The binder covers a largely helical surface of an antitoxin Xre/MbcA/ParS-like toxin-binding domain-containing protein from Bradyrhizobium, where hydrophobic side chains lie among charged ones beside a short loop.

Target sequence: MTRNEYVRHSKEHALSLLKAGRAHEAVAWMMTNMRVSPSFRIPREIHAIGICAAAANDAAGVRAYIEGFV

Starting antibody Fv: VH: QVQLVQSGAEVKKPGASVKVSCKASGYTFTNDFINWVRQAPGQGLEWMGWIFPGRGYTNYAQKVQGRVTMTADTSTSTAYMDLRSLRSDDTAVYYCARRHVDRSVHDSSYMDVWGQGTTVTVSS VL: DIVMTQTPLSLSVTPGQPASISCKSSQSLVDDDGDTYLYWYLQKPGQPPQLLIYEVSNRASGVPDRFSGSGSGTDFTLKISRVEAEDVGIYYCMQISIISVTFGQGTKVEIK

Predicted complex (target, then binder):
Amino acid sequence: MTRNEYVRHSKEHALSLLKAGRAHEAVAWMMTNMRVSPSFRIPREIHAIGICAAAANDAAGVRAYIEGFV
Amino acid sequence: QVQLVQSGAEVKKPGASVKVSCKASGYTFTNDFINWVRQAPGQGLEWMGWIFPGRGYTNYAQKVQGRVTMTADTSTSTAYMDLRSLRSDDTAVYYCARRHVDRSVHDSSYMDVWGQGTTVTVSS
Amino acid sequence: DIVMTQTPLSLSVTPGQPASISCKSSQSLVDDDGDTYLYWYLQKPGQPPQLLIYEVSNRASGVPDRFSGSGSGTDFTLKISRVEAEDVGIYYCMQISIISVTFGQGTKVEIK
């Protein structure tokens, strides 16, 4: 599986969790899957955005967090 | 150039509140964090919290939790720090500082741009 | 909260001589990915703080090579190979967790 395919599949699953109303699980899924390789490292504050969005029940914020991964 | 410009000095009495402004320019305000850091006379730096202006998310230091509110107005690219129930030991210079983040690359200088500081004096 | 402890708190240096500042954290600053979020700042008299070193040992843009950072885990060091008059000020170490930031107490560096 290529890097781009892995990122896309991870985002698709997280978005499906979000659509099912499982925002905290969607964020946790992205955090876990973006840590499996050094090539996915990002500033840790980006994950804080996802955590805060889920805690605030901000579904649009969670979606923006997920969709921002490339 | 990236720049943060803060509001002017304030003198307050104990029990009052203060609202310090921080106007950003030279970058996309909604993409980065704004941190607030204060420094009492002759003392070290104390982190107060951050705001992510893009969504309005905040996180506050435990020491000021309950007394501070950080907000942002994206239409004017301005962040605000409101500190309530002021005490004499809140006398300090208050700084705003940008945390630049790049989603795709961890190549960062944390709090790379600072405002000039705002002196708040709390005296009876 | 992570506590950051600097030593010494004050340092008086003859111009051209080296200086060394220690910073110790109450817990490891290495994250699960192996990155260490330890930073050094200089606050010159009458100025806001300025970034010197990011992530232990990387010099920020425009910082002279006489500044170097090192360390791992909980023990970190900032070295100035030859102190100059413009290096006077207060040096702070800083850590970043996911949700919070903590500074050391600061080390005041003066010229004799």

H: and L: mark the binder's heavy and light chains, each numbered sequentially, and target residues carry no prefix. All structures and binding outcomes here are computed, and none has been measured.

## Mutant 1

In CDR-H3, H:V101 rests against P43 and I46. What does shortening it with H:V101A do?

Prediction: Binding is expected to stay about the same, so the starting design remains the running best. Alanine only grazes E45 and I46, while H:W50 gains contact with C52, perhaps offsetting the loss.

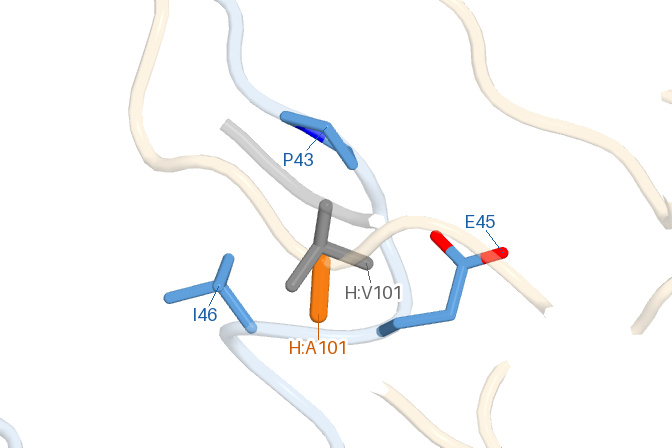
H:V101A beside P43, E45 and I46, with the old side chain gray, the new one orange and target residues blue. Throughout, dashed lines are the polar contacts of just the one model drawn; the text follows the consensus of the predictions, so the two can differ.

## Mutant 2

H:F52 in CDR-H2 touches I49, H:S108 in CDR-H3 has no lasting contact, and L:D35 in CDR-L1 forms a salt bridge with R41. How do H:F52Y, H:S108E and L:D35N fare together?

Prediction: They are predicted to improve binding and enter the running best. Tyrosine keeps the I49 contact, glutamate finds no stable partner, and asparagine lies against R41 without the bridge. R41 trades a hydrogen bond to L:D33 for one to H:H106, and L:D31 pairs with R35. This rearrangement may help, but no single swap can be credited.

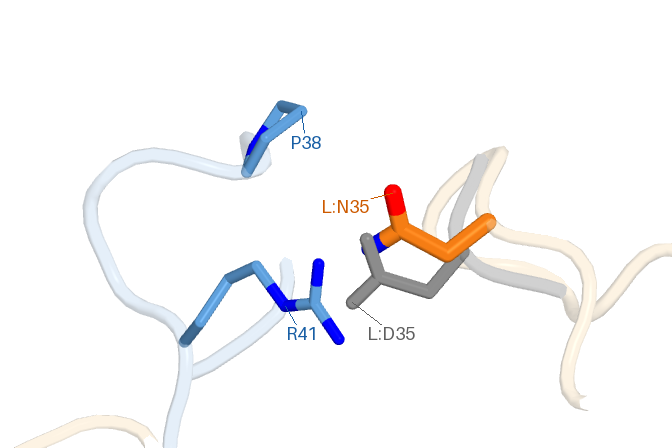
L:D35N near P38 and R41, with the old binder laid onto the new pose.

## Mutant 3

In CDR-H2, H:R55 pairs with D58 and touches G61, while H:Y57 hydrogen-bonds to D58 and covers I49, C52 and A53. The backbone of L:I96 in CDR-L3 bonds to R44. What follows from H:R55V, H:Y57F and L:I96Y?

Prediction: The set is predicted to impair binding severely and is dropped. No reliable pose emerges, so new contacts are unknown. Removing both polar partners of D58 is a plausible cause, though the bulky tyrosine could also contribute.

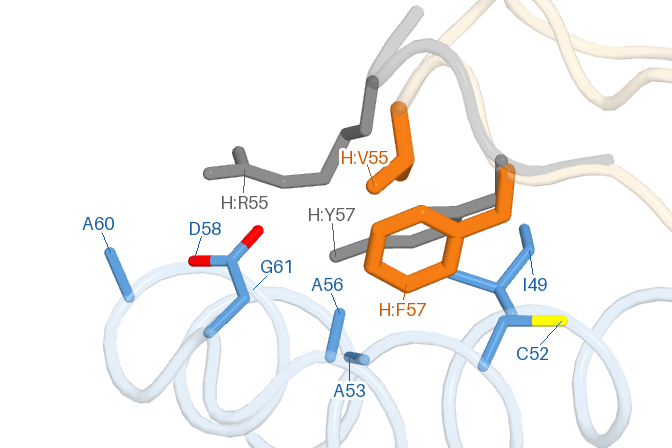
H:Y57F and H:R55V, laid onto the earlier design's pose, near I49, C52, A53 and D58.

## Mutant 4

H:Y110 in CDR-H3 lies against E45, and L:I98 in CDR-L3 against R44, H47 and A48. What happens when H:Y110R and L:I98E put charges there?

Prediction: These swaps are predicted to impair binding, and the running best stands. Arginine has no lasting contact. Glutamate bridges to R35 and still touches R44, but leaves H47 and A48. The new ion pair probably does not repay the lost packing.

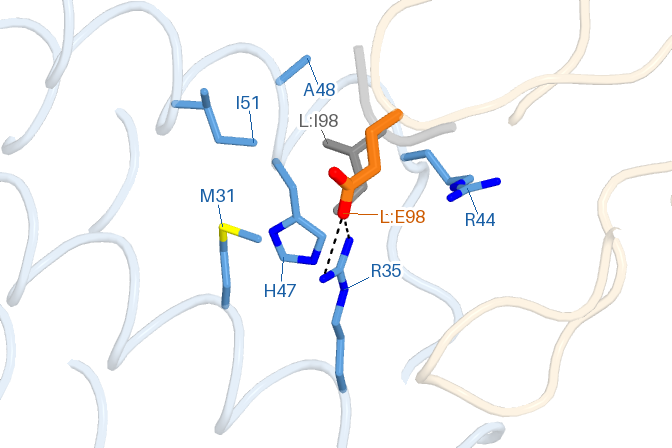
L:I98E among R35, R44, H47 and A48.

## Mutant 5

L:N35 sits against R41. How does the smaller serine of L:N35S compare?

Prediction: Serine is predicted to improve binding and is carried forward. It only brushes R41, which loses its hydrogen bond to H:H106, but L:Y37 now meets R41 and L:D32 meets R35. A smaller residue may let its neighbours settle closer.

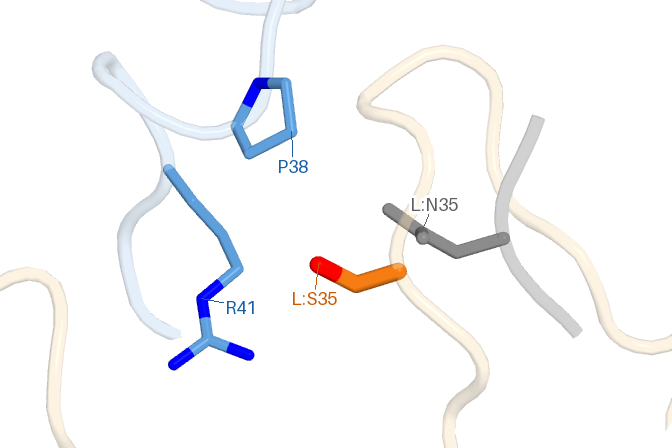
L:N35S beside P38 and R41.

## Mutant 6

H:R103 in CDR-H3 touches I42 and G68 and bonds to the backbones of Y65 and G68. L:Y37 contacts R41 and R44, and L:I96 also holds R44. What is the effect of H:R103K, L:Y37F and L:I96F?

Prediction: Together they are predicted to impair binding greatly, and none is kept. Lysine touches only I46, L:F37 loses R41, and L:F96 keeps R44 while reaching E45, which exchanges H:Y110 for H:S109. The missing bonds to the target backbone may matter, but the swaps cannot be separated.

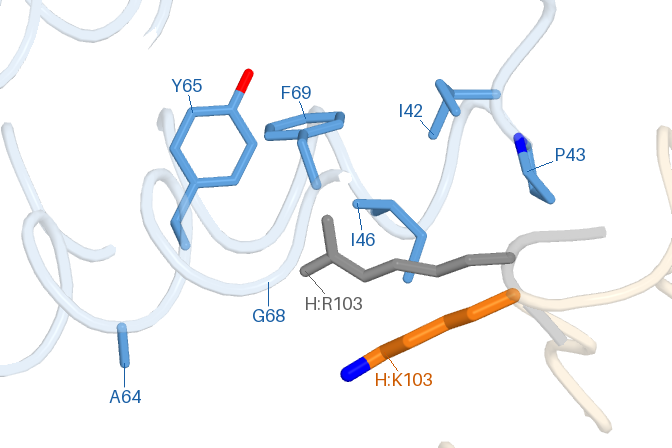
H:R103K near I42, I46, Y65 and G68.

## Mutant 7

The running best still has H:R103 against I42, Y65 and G68. What does H:R103Y do alone?

Prediction: This swap is predicted to improve binding and joins the running best. Tyrosine keeps the hydrogen bond to the Y65 backbone and nestles among I42, I46, Y65, G68 and F69. A ring with a polar tip seems to suit this mostly hydrophobic patch better than a charged chain.

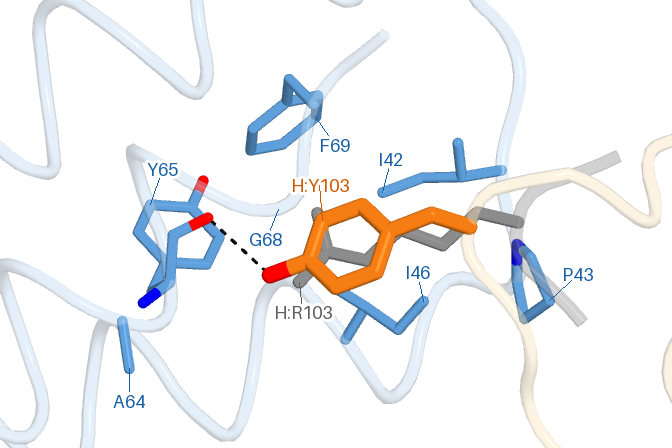
H:R103Y among I42, I46, Y65, G68 and F69.

## Mutant 8

L:S35 and the backbone of H:H106 in CDR-H3 hydrogen-bond to R41, while L:I98 lies on R44, H47 and A48. Where do H:H106I, L:S35D and L:I98L lead?

Prediction: The mutant is predicted to impair binding and is set aside. Aspartate restores a salt bridge to R41, but H:I106 hardly reaches that arginine, and leucine only skims R44, A48 and I51. R35 also changes partners. Looser packing may outweigh the bridge.

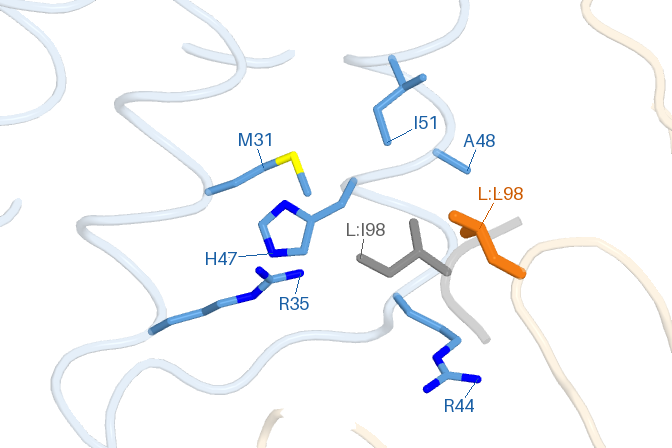
L:I98L near R44, H47, A48 and I51.

## Mutant 9

H:D102 in CDR-H3 grazes P43 and I46, and L:I96 bonds to R44 through its backbone. What comes of H:D102S with L:I96S?

Prediction: The pair is predicted to improve binding, giving a new running best. H:S102 remains peripheral and L:S96 keeps the backbone bond. H:V101 gains E45 and H:S109 gains P43, although L:D32 and L:D33 lose contacts with R35. Smaller side chains may help CDR-H3 settle, with either swap possibly responsible.

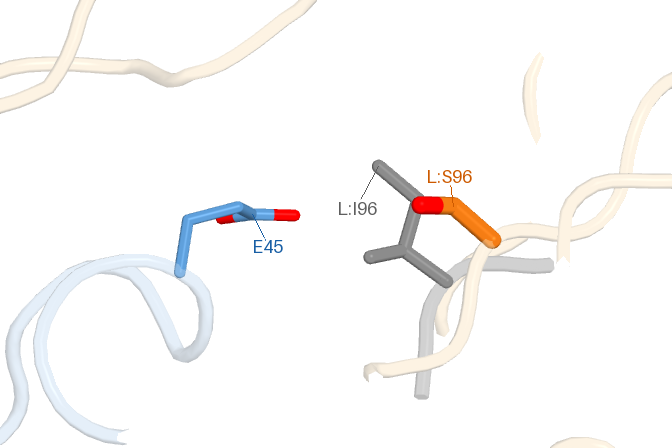
L:I96S shown with E45.

## Mutant 10

H:S109 in CDR-H3 now touches P43. Does removing its hydroxyl with H:S109A matter?

Prediction: Alanine is predicted to impair binding, so serine stays. The P43 contact survives, and the contacts do not explain the result.

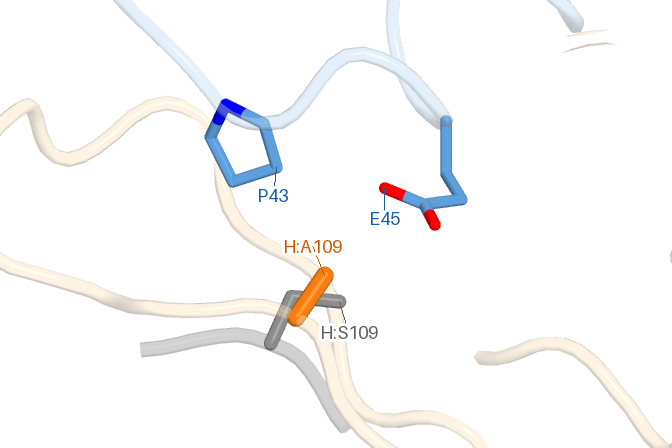
H:S109A beside P43 and E45.

## Mutant 11

H:Y103 contacts I42, I46, G68 and F69 and bonds to the Y65 backbone. How does H:Y103D fare?

Prediction: Aspartate is predicted to impair binding sharply, and tyrosine is retained. The new residue makes no lasting contact, and H:S109 and L:D31 lose packing too. A short, charged side chain probably cannot fill this hydrophobic patch and is costly to strip of water.

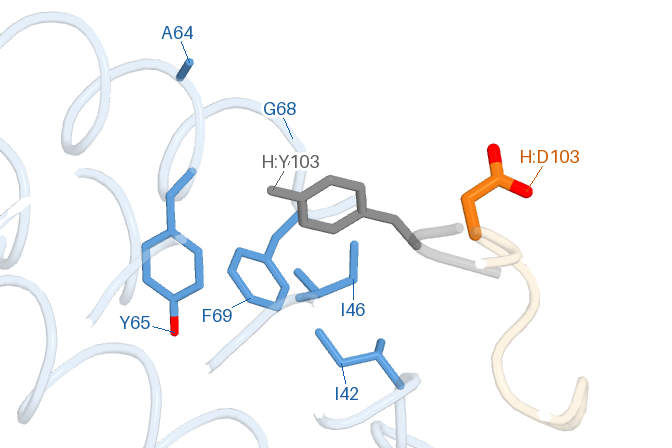
H:Y103D near I42, I46, Y65 and F69.

## Mutant 12

H:F33 in CDR-H1 rests on E45 and I49. What does the extra hydroxyl of H:F33Y bring?

Prediction: It is predicted to impair binding and is not adopted. Tyrosine keeps both contacts and adds a hydrogen bond to the E45 backbone, but H:V101 loses P43. Accommodating the hydroxyl may cost more than the bond returns.

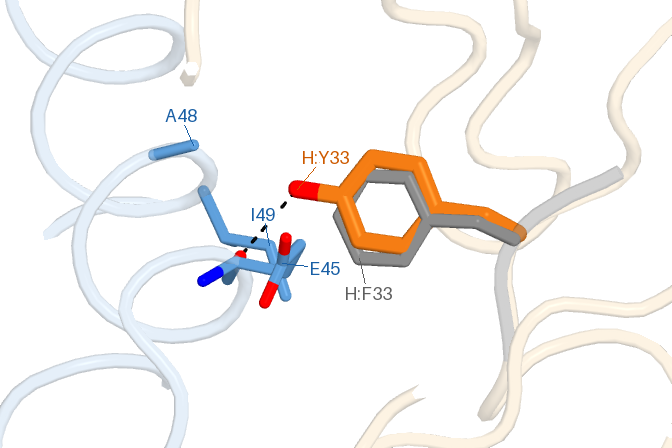
H:F33Y beside E45, A48 and I49.

## Mutant 13

H:D107 in CDR-H3 brushes P43, L:S35 hydrogen-bonds to R41, and L:S97 in CDR-L3 skims R44. What results from H:D107S, L:S35D and L:S97L?

Prediction: The running best holds, since these swaps are predicted to impair binding. H:S107 remains marginal, L:D35 bridges to R41, and the L:L97 backbone bonds to R44. However, L:D31 loses its R35 bridge and R44 packing, and H:V101 leaves P43. As in mutant 8, the added aspartate may unsettle an already acidic loop, though it is never tested alone.

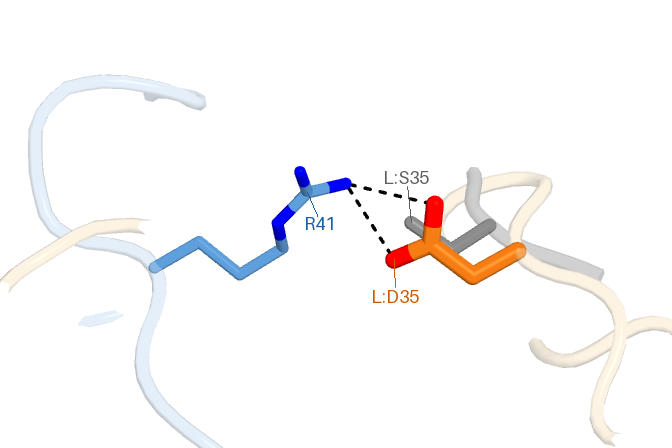
L:S35D beside R41.

## Mutant 14

H:R99 in CDR-H3 forms a salt bridge with E45, while L:V101 in CDR-L3 has no regular target partner. What do H:R99L and L:V101Y do?

Prediction: Modelled binding is essentially unchanged, and neither swap is kept. Leucine still touches E45, tyrosine hydrogen-bonds to it, and L:S96 gains a bond to R44. These may compensate for the lost bridge.

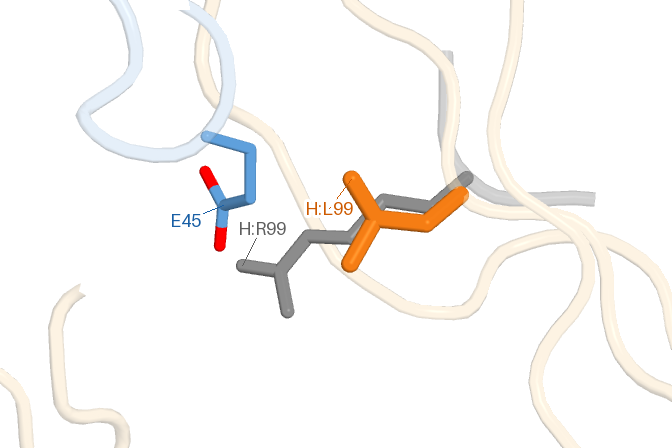
H:R99L beside E45.

## Mutant 15

H:V105 in CDR-H3 lies against F40 and R41, and L:I98 against R44 and A48. How do the polar swaps H:V105E and L:I98Q compare?

Prediction: They are predicted to impair binding and are discarded. Glutamate finds no stable contact, and glutamine only grazes R44. Lost hydrophobic packing at either site is the likely reason.

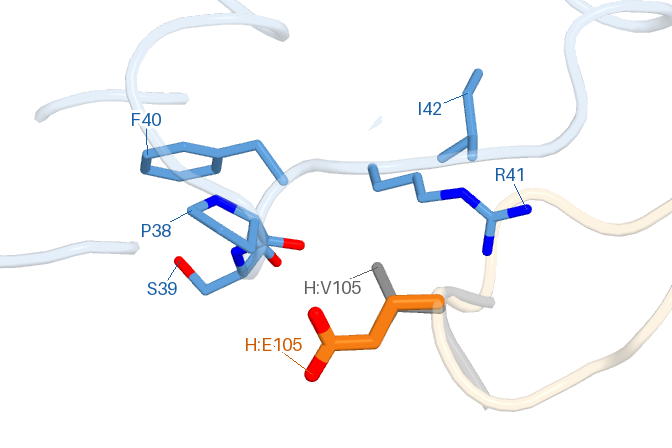
H:V105E near S39, F40 and R41.

## Mutant 16

H:S102 lightly touches I42, P43 and I46. What happens when H:S102G removes its side chain?

Prediction: Little change in binding is expected, so serine remains. Glycine grazes the same residues, while R41 trades its bond to L:S35 for bonds to the backbones of H:V105 and H:D107. The serine side chain appears to contribute little.

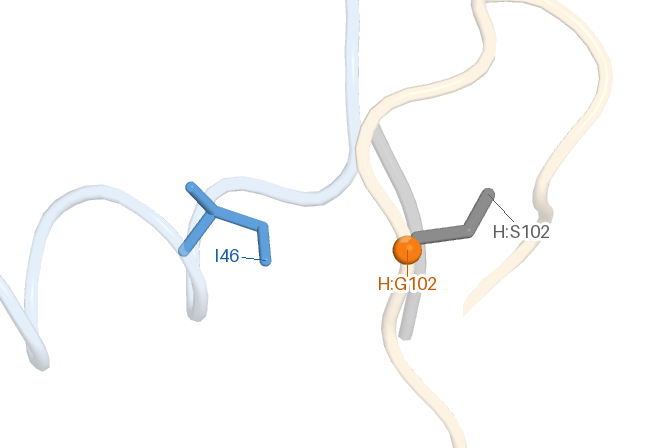
H:S102G beside I46.

## The overall best

Mutant 9 is the overall best and is predicted to improve binding greatly over the start, with a confidently modelled interface. It carries H:F52Y, H:D102S, H:R103Y, H:S108E, L:D35S and L:I96S.

Final sequence: VH: QVQLVQSGAEVKKPGASVKVSCKASGYTFTNDFINWVRQAPGQGLEWMGWIYPGRGYTNYAQKVQGRVTMTADTSTSTAYMDLRSLRSDDTAVYYCARRHVSYSVHDESYMDVWGQGTTVTVSS VL: DIVMTQTPLSLSVTPGQPASISCKSSQSLVDDDGSTYLYWYLQKPGQPPQLLIYEVSNRASGVPDRFSGSGSGTDFTLKISRVEAEDVGIYYCMQSSIISVTFGQGTKVEIK

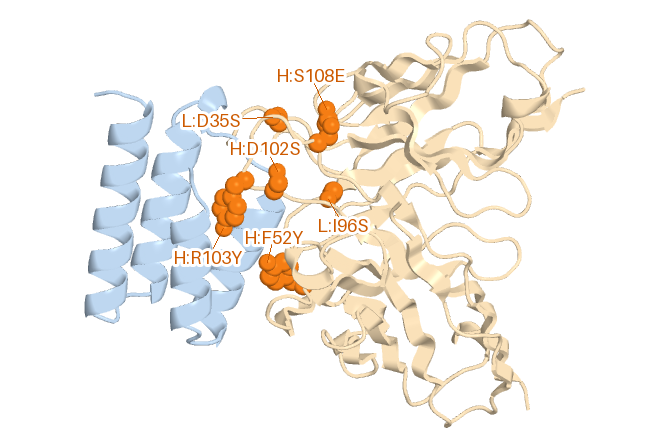
The whole final complex, with the target pale blue, the binder pale orange and side chains that differ from the start as orange spheres.

## What this target wants

Single swaps give the clearest guidance. The predictions favor tyrosine at H:103 against I42, I46, G68 and F69, phenylalanine at H:33 over E45 and I49, and serines at L:35 beside R41 and H:109 beside P43.

With less certainty, combined swaps favor keeping H:R55 and H:Y57 on D58, branched hydrophobic residues in H:V105 and L:I98, and a small residue at L:96. In the final model, acidic L:D31, L:D33 and L:E55 meet the target's arginines R35, R41 and R44. H:R99 pairs with E45, though that bridge seems replaceable.

The predictions argue against aspartate at H:103 and, more tentatively, against aromatics at L:96, aspartate at L:35 and polar replacements at H:105 or L:98. They generally favor preserving close packing over adding a salt bridge or hydrogen bond at its expense.